Substitutions in a minibinder against Hippea FliS

The target is the flagellar protein FliS from Hippea.

Target sequence: MTANEAYNTYKNMMINTTVDKLQIVAMLYEGALGFAKNAIESAKQKDEELFIDNMNRVIGILLALRDSLDPNADKETVDYLTALYNFLIEKSINAIELFSDDKFSEDEFSIVIRYLSKMHEIWTGEVMGQTK

Starting binder sequence: SDEELREEVLDFLAGGSEDLEEGARAIERYLRRNLGDLIVRNFGRYSRRLREEFERDDRDDRRDDRRDRRRR

Modelled complex:
Amino acid sequence: MTANEAYNTYKNMMINTTVDKLQIVAMLYEGALGFAKNAIESAKQKDEELFIDNMNRVIGILLALRDSLDPNADKETVDYLTALYNFLIEKSINAIELFSDDKFSEDEFSIVIRYLSKMHEIWTGEVMGQTK
Amino acid sequence: SDEELREEVLDFLAGGSEDLEEGARAIERYLRRNLGDLIVRNFGRYSRRLREEFERDDRDDRRDDRRDRRRR
């Protein structure tokens, strides 16, 4: 098998496998983290348009994650994840309100980054790390 | 289709999507169709680890106003 054939085979398998699906979740957390960090930089530069755009992307990802949970799955886990995403959403909305009042605090908002980082670490290290 | 939704998700993550609400809905639809039970099952398996990490942050929240770890 040539290197090019191996690459094409691997790519096709990733499109149609559980690994591809698990990778999308990792990318959502990475994306949310990136947008949250961009929002902090935008706040430092007092760039309101960029701050709001990045924060809305964080909130959009969190809403999508929350609303995607299978309601027929384990109730305790669904309730916990829902509460966790709601907490992060509330913190993110509050950060926007504080920014409009010129009271945005990086320290208060950093909890969103810490929580997203921990969820990302568990997903990539534990969930995805179970592959051989 | 799932391929179209996946492309919309990737575009959103790259900083695209002119309508952020529509982009977020594409993410939700993709996740519901493909991952809703996988997310719950996999985080459910590691839910103790997840709770331990956030319990540690709750302790830090009691002192969050100052971040006085260097108070020493």

All structures described here are computed models, and the binding outcomes are predictions drawn from them rather than measurements.

The first mutant combines p.Gly16Gln, p.Leu31His and p.Leu35Trp on the starting binder, the initial template. Binder loop residue Gly16 forms a backbone hydrogen bond to target Arg57; Leu31, in helix 2, contacts target Leu28, Ala64, Leu65 and Ser68; and loop residue Leu35 meets target Lys21 and Val25. The mutant ranks lower and is discarded. Gln16 only grazes Arg57, while Trp35 lies against target Ile24, Val25 and Leu28. His31 hydrogen-bonds to Ser68 but leaves Leu28 and Ala64. A polar ring may suit that nonpolar patch poorly, although its effect is not isolated.

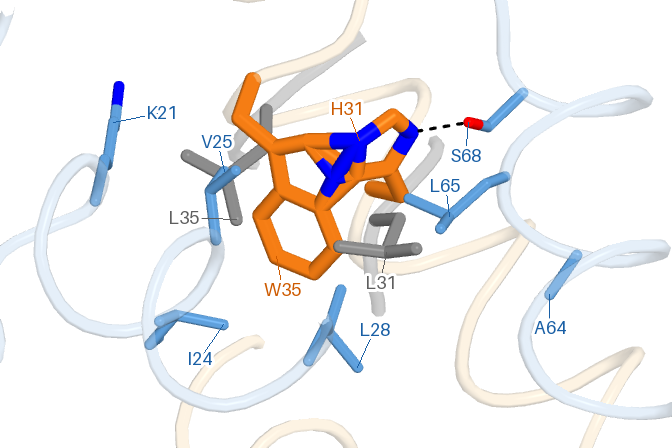
Substitutions p.Leu31His and p.Leu35Trp near target Val25, Leu28 and Ser68, with old side chains gray, new ones orange and target residues blue. In every panel, a dashed line is a polar contact in that particular model; the discussion ignores those that don't recur across predictions.

In helix 2, p.Glu28Asp changes a glutamate that rests against target Ala64 and the similarly charged Asp67. This mutant is expected to be a much weaker binder. Asp28 keeps Ala64 and remains near the charge of Asp67 without packing against it. The shorter side chain plausibly retains the repulsion while burying less surface, and aspartate also supports helices less well.

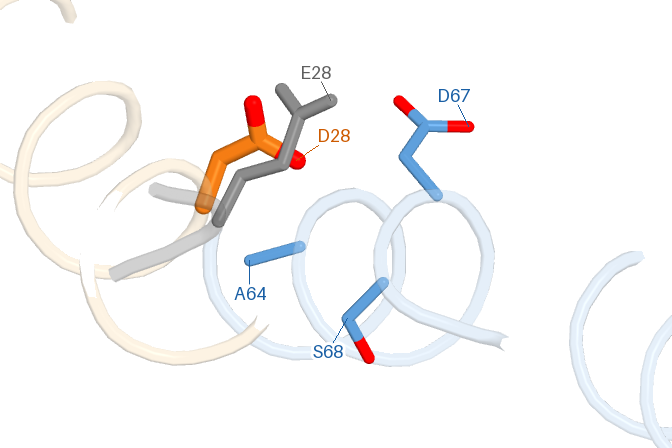
Substitution p.Glu28Asp beside target Ala64, Asp67 and Ser68.

In helix 3, p.Phe43Met replaces a ring surrounded by target Tyr29, Leu81, Met119, Ile122 and Trp123. The rank is essentially unchanged, and the template stays. Met43 retains Leu81, Met119 and Trp123, suggesting that a flexible hydrophobic chain fills enough of this pocket to stand in for the ring.

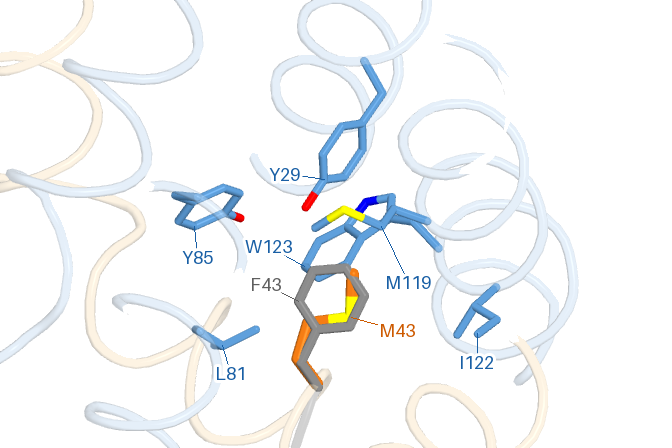
Substitution p.Phe43Met among target Tyr29, Leu81, Met119 and Trp123.

Substitution p.Leu10Ile alters a helix 1 residue touching target Ile24 and Met27. The mutant ranks about level with the template and is not adopted. Ile10 only brushes Met27, and binder Arg6 loses its salt bridge to target Asp20, so these contacts probably contribute little.

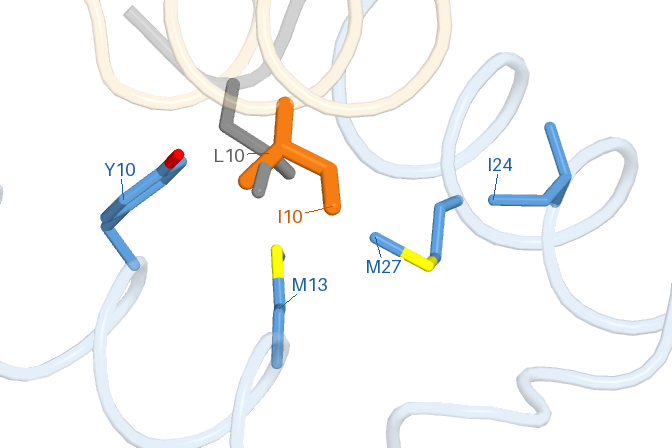
Substitution p.Leu10Ile near target Ile24 and Met27.

The next mutant carries p.Phe12Leu in helix 1 with p.Leu20Gln and p.Asn34Gln in helix 2. Phe12 contacts target Arg57 and Ile61, Leu20 also meets Arg57, and Asn34 touches target Lys21. Much weaker binding is expected. The complex cannot be modeled reliably, leaving the new contacts unknown. Reduced nonpolar cover around Arg57 is one possible cause, but no single substitution can be blamed.

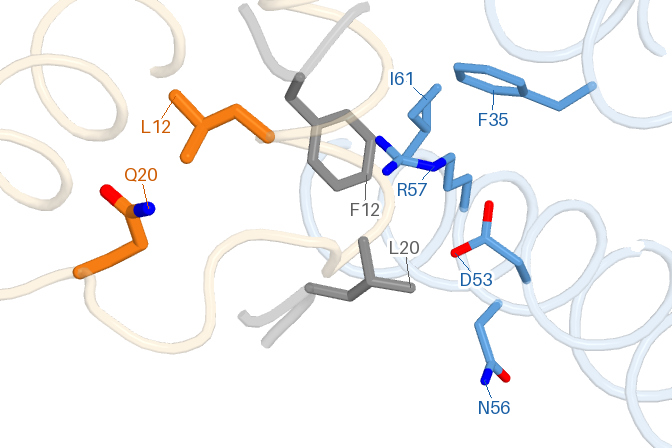
Substitutions p.Phe12Leu and p.Leu20Gln, laid onto the template's pose, near target Arg57 and Ile61.

With p.Leu50Phe, an aromatic ring replaces a helix 3 leucine that contacts target Tyr80, Met119 and Ile122. The rank scarcely moves, and leucine is retained. Phe50 additionally reaches target Leu84 and Lys118. There appears to be room for the ring, but the extra contacts bring no predicted benefit.

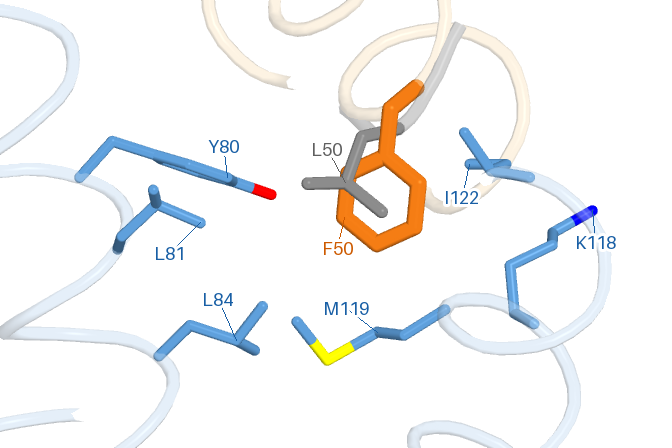
Substitution p.Leu50Phe among target Tyr80, Leu84, Lys118 and Ile122.

Substitution p.Leu35Phe lies in the loop between helices 2 and 3, where leucine touches target Lys21 and Val25. The mutant is expected to be a stronger binder and becomes the template. Phe35 keeps those partners and adds target Ile24. Nearby, Lys21 gains a backbone hydrogen bond from binder Asn34 and contact with binder Leu38. The broad ring probably covers this largely nonpolar surface more fully and helps seat the loop.

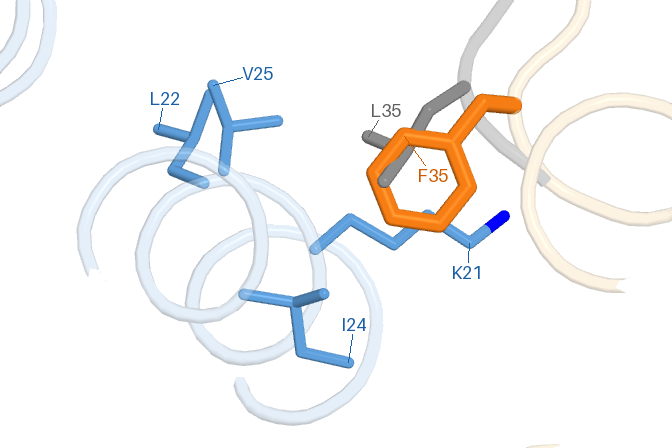
Substitution p.Leu35Phe against target Lys21, Ile24 and Val25.

On this template, p.Phe54Val replaces a helix 3 ring lying against target Leu84, Tyr115, Lys118 and Met119. The result ranks far lower. Val54 touches only Tyr115, probably because its short, branched side chain cannot span the gap between these target helices.

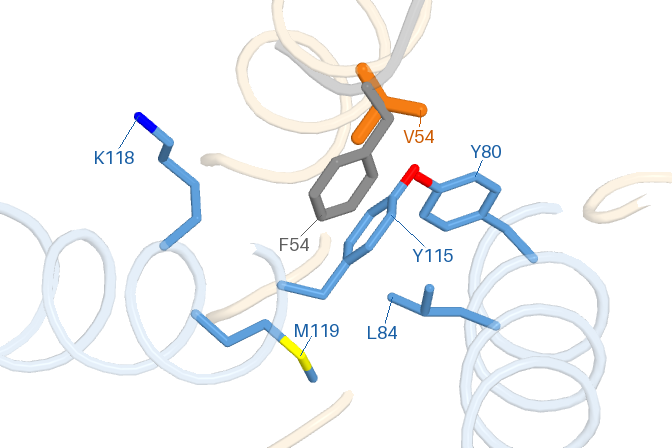
Substitution p.Phe54Val near target Leu84, Tyr115, Lys118 and Met119.

Another mutant joins p.Ile27Trp in helix 2 to p.Gly44Asn and p.Leu50Phe in helix 3. Ile27 contacts target Leu28 and Ala64, Gly44 skims target Thr77, and Leu50 meets target Met119 and Ile122. This combination is expected to be a far weaker binder. Its placement on the target is uncertain. Because Phe50 alone is tolerated in the starting binder, crowding by Trp27 or Asn44 seems the likelier cause.

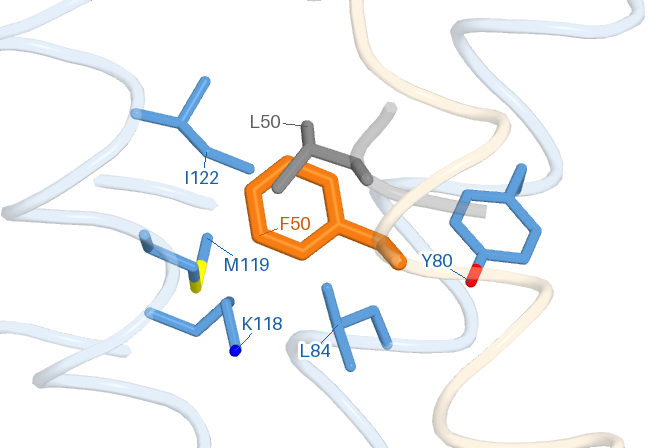
Substitution p.Leu50Phe with target Tyr80, Leu84, Met119 and Ile122.

Next, p.Gly16Arg in the first loop accompanies p.Phe43Tyr and p.Asp58Tyr in helix 3. The Gly16 backbone bonds to target Arg57, Phe43 sits among target Tyr29, Leu81, Met119 and Trp123, and Asp58 has no stable target partner. The mutant ranks higher and becomes the template, with Phe35 retained. Tyr43 preserves the ring's packing, reaches target Ile122, and hydrogen-bonds to Tyr29 and the Met119 backbone. Tyr58 meets target Phe87, whereas Arg16 hardly reaches Arg57. A hydroxyl with partners inside the pocket and a new aromatic contact could each help, but their contributions cannot be separated.

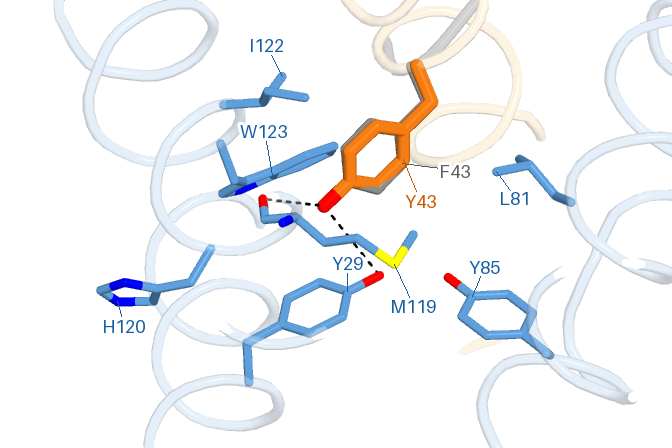
Substitution p.Phe43Tyr among target Tyr29, Leu81, Met119 and Trp123.

Substitution p.Ile27Val removes one carbon from the helix 2 side chain facing target Leu28 and Ala64. The mutant ranks far below the template. Val27 touches the same residues, so the contacts do not explain the drop; a looser fit is one possibility.

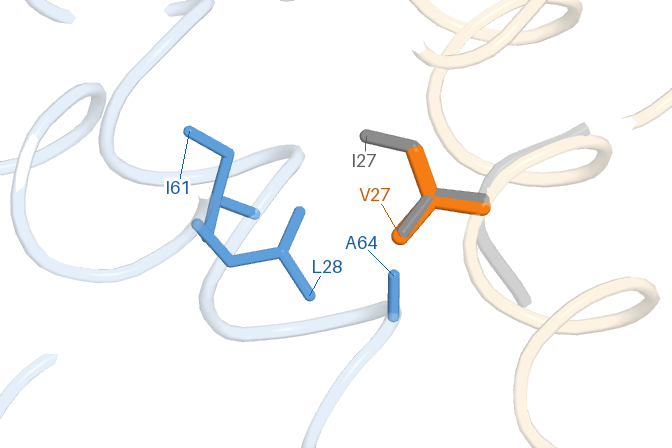
Substitution p.Ile27Val beside target Leu28, Ile61 and Ala64.

The following mutant combines p.Glu28Arg in helix 2 with p.Tyr46Leu and p.Leu50Phe in helix 3. Glu28 adjoins target Ala64 and Asp67; Tyr46 contacts target Glu126 and Val127 and hydrogen-bonds to Gln130; and Leu50 meets target Tyr115, Lys118 and Ile122. It is expected to be a weaker binder. Arg28 forms a salt bridge with Asp67 and Phe50 broadens its contacts, but Leu46 exchanges the tyrosine's partners for target Tyr80 and Ile122. Binder Ser47 also loses its hydrogen bond to Tyr80. These losses may outweigh the improved charge pairing.

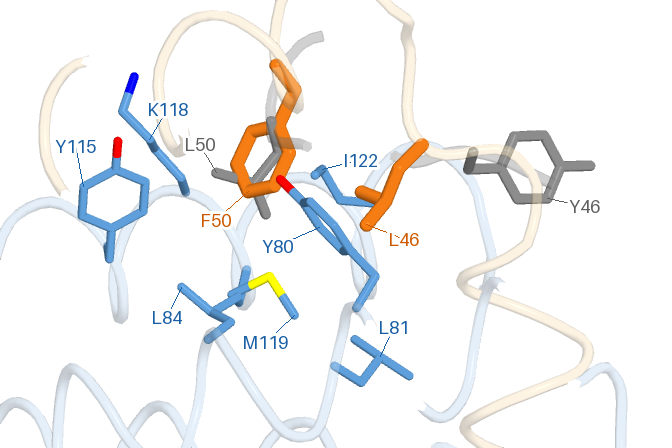
Substitutions p.Leu50Phe and p.Tyr46Leu near target Tyr80, Tyr115 and Ile122.

Substitutions p.Leu38Gln, p.Val40Tyr and p.Phe54Leu all fall in helix 3. Leu38 touches target Lys21, Leu22 and Trp123; Val40 touches target Leu69, Ala73, Thr77 and Val78; and Phe54 touches target Tyr80, Ala83, Leu84, Phe87 and Tyr115. Together they rank lower. The binder shifts, bringing helix 1 against target Tyr7 and Met14. Gln38 keeps only Leu22, Tyr40 contacts Ala73 and bonds to the target Asp70 backbone, and Leu54 loses Tyr80, Ala83 and Phe87. Poorer hydrophobic fit at several sites is a likely explanation.

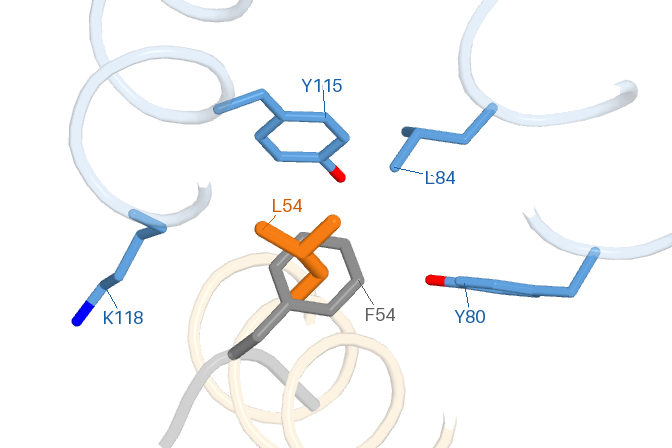
Substitution p.Phe54Leu, with the old binder laid onto the new pose, near target Leu84, Tyr115 and Lys118.

In another mutant, p.Glu28Asp in helix 2 accompanies p.Val40Phe and p.Arg62Lys in helix 3. Glu28 adjoins target Ala64 and Asp67, Val40 sits among target Leu69, Ala73, Thr77 and Val78, and Arg62 forms a salt bridge with target Glu90. A much weaker binder is expected. Asp28 again loses packing against Asp67 while staying near its charge, Phe40 trades Leu69 for target Asp74, and Lys62 finds no lasting partner. Given its earlier effect alone, Asp28 may account for much of the decline.

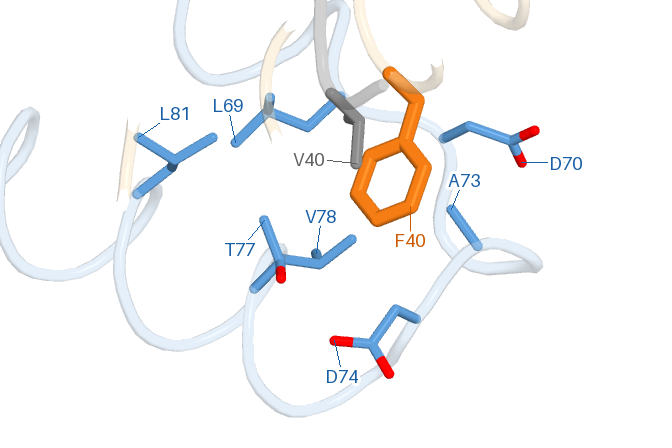
Substitution p.Val40Phe near target Leu69, Ala73, Asp74 and Val78.

The combination of p.Tyr30Trp, p.Leu50Glu and p.Phe54Tyr spans helices 2 and 3. Tyr30 touches target Ile24, Leu50 meets target Tyr115, Lys118 and Ile122, and Phe54 occupies the target surface around Ala83, Leu84 and Tyr115. The mutant ranks far lower. Trp30 adds target Lys21, and Tyr54 keeps the ring's contacts while bonding to the Ala83 backbone, but Glu50 retains only Ile122. Placing a carboxylate in a mostly hydrophobic site is the most plausible cost, though it is not tested alone.

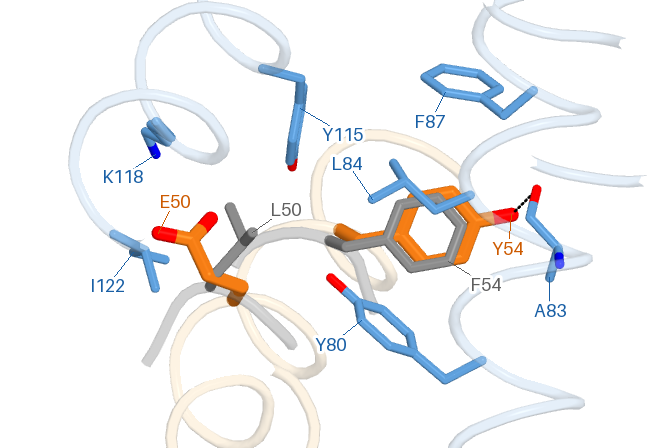
Substitutions p.Phe54Tyr and p.Leu50Glu among target Ala83, Tyr115, Lys118 and Ile122.

Within helix 3, p.Tyr43Trp is combined with p.Arg51Pro and p.Glu53Gln. Tyr43 hydrogen-bonds to target Tyr29 and Met119, while salt bridges link Arg51 to target Glu76 and Glu53 to target Arg114 and Lys118. This mutant is expected to be a weaker binder. Trp43 keeps the pocket contacts and the Tyr29 bond but not the bond to Met119, and Pro51 and Gln53 form no salt bridges. Lost charge pairing and strain from a proline within the helix may both contribute.

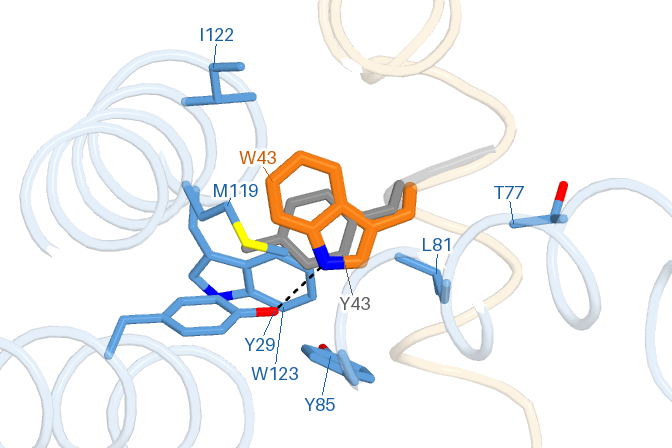
Substitution p.Tyr43Trp among target Tyr29, Leu81, Met119 and Trp123.

In helix 1, p.Arg6Lys changes a residue that touches target Ile15 and forms a salt bridge with target Asp20. The rank is about the same, so the template is kept. Lys6 makes only glancing contact with target Asn16, Asp20 and Ile24, again suggesting that this salt bridge is dispensable.

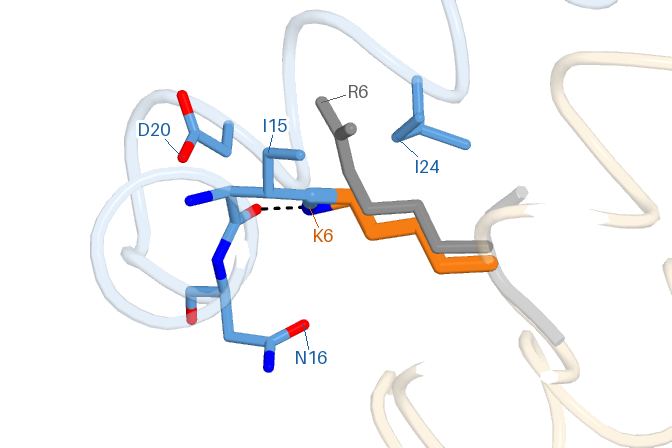
Substitution p.Arg6Lys near target Ile15, Asn16, Asp20 and Ile24.

The best design overall carries p.Gly16Arg, p.Leu35Phe, p.Phe43Tyr and p.Asp58Tyr, and it is expected to be a much stronger binder than the starting design.

Final binder sequence: SDEELREEVLDFLAGRSEDLEEGARAIERYLRRNFGDLIVRNYGRYSRRLREEFERDYRDDRRDDRRDRRRR

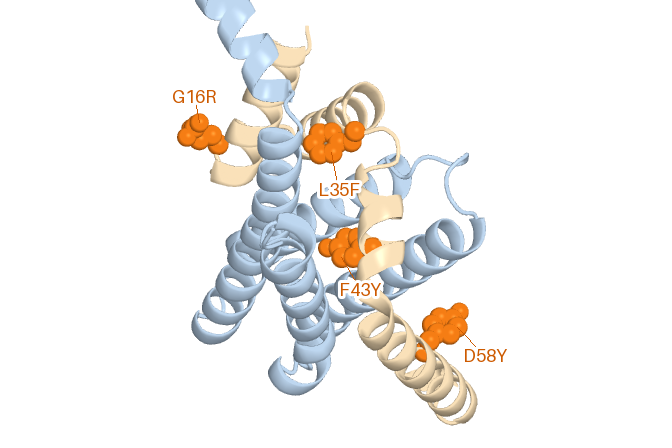
The whole final complex, with the target pale blue, the binder pale orange and side chains that differ from the start as orange spheres.

The predictions favor a binder whose second and third helices present closely fitted hydrophobic side chains to FliS. At binder position 35 they favor phenylalanine over target Lys21, Ile24 and Val25, the only gain traced to a single substitution. Binder Ile27 against target Leu28 and Ala64, and binder Phe54 between target Leu84 and Tyr115, appear central, since valine at either position ranks far lower. Binder position 43 takes a large, mostly nonpolar side chain, with tyrosine also offering hydrogen bonds to target Tyr29 and Met119; its benefit is seen only together with binder Arg16 and Tyr58. Position 50 accepts leucine or phenylalanine, and positions 6 and 10 tolerate conservative changes.

The predictions also favor glutamate over aspartate at binder position 28, beside target Asp67. Less certainly, because the evidence comes from combined substitutions, they favor keeping binder Phe12, Val40 and Tyr46 and the salt bridges of binder Arg51, Glu53 and Arg62. On the same evidence, they argue against polar replacements for the binder leucines at 20, 31, 38 and 50, bulky rings at 27 and 40, and proline within helix 3.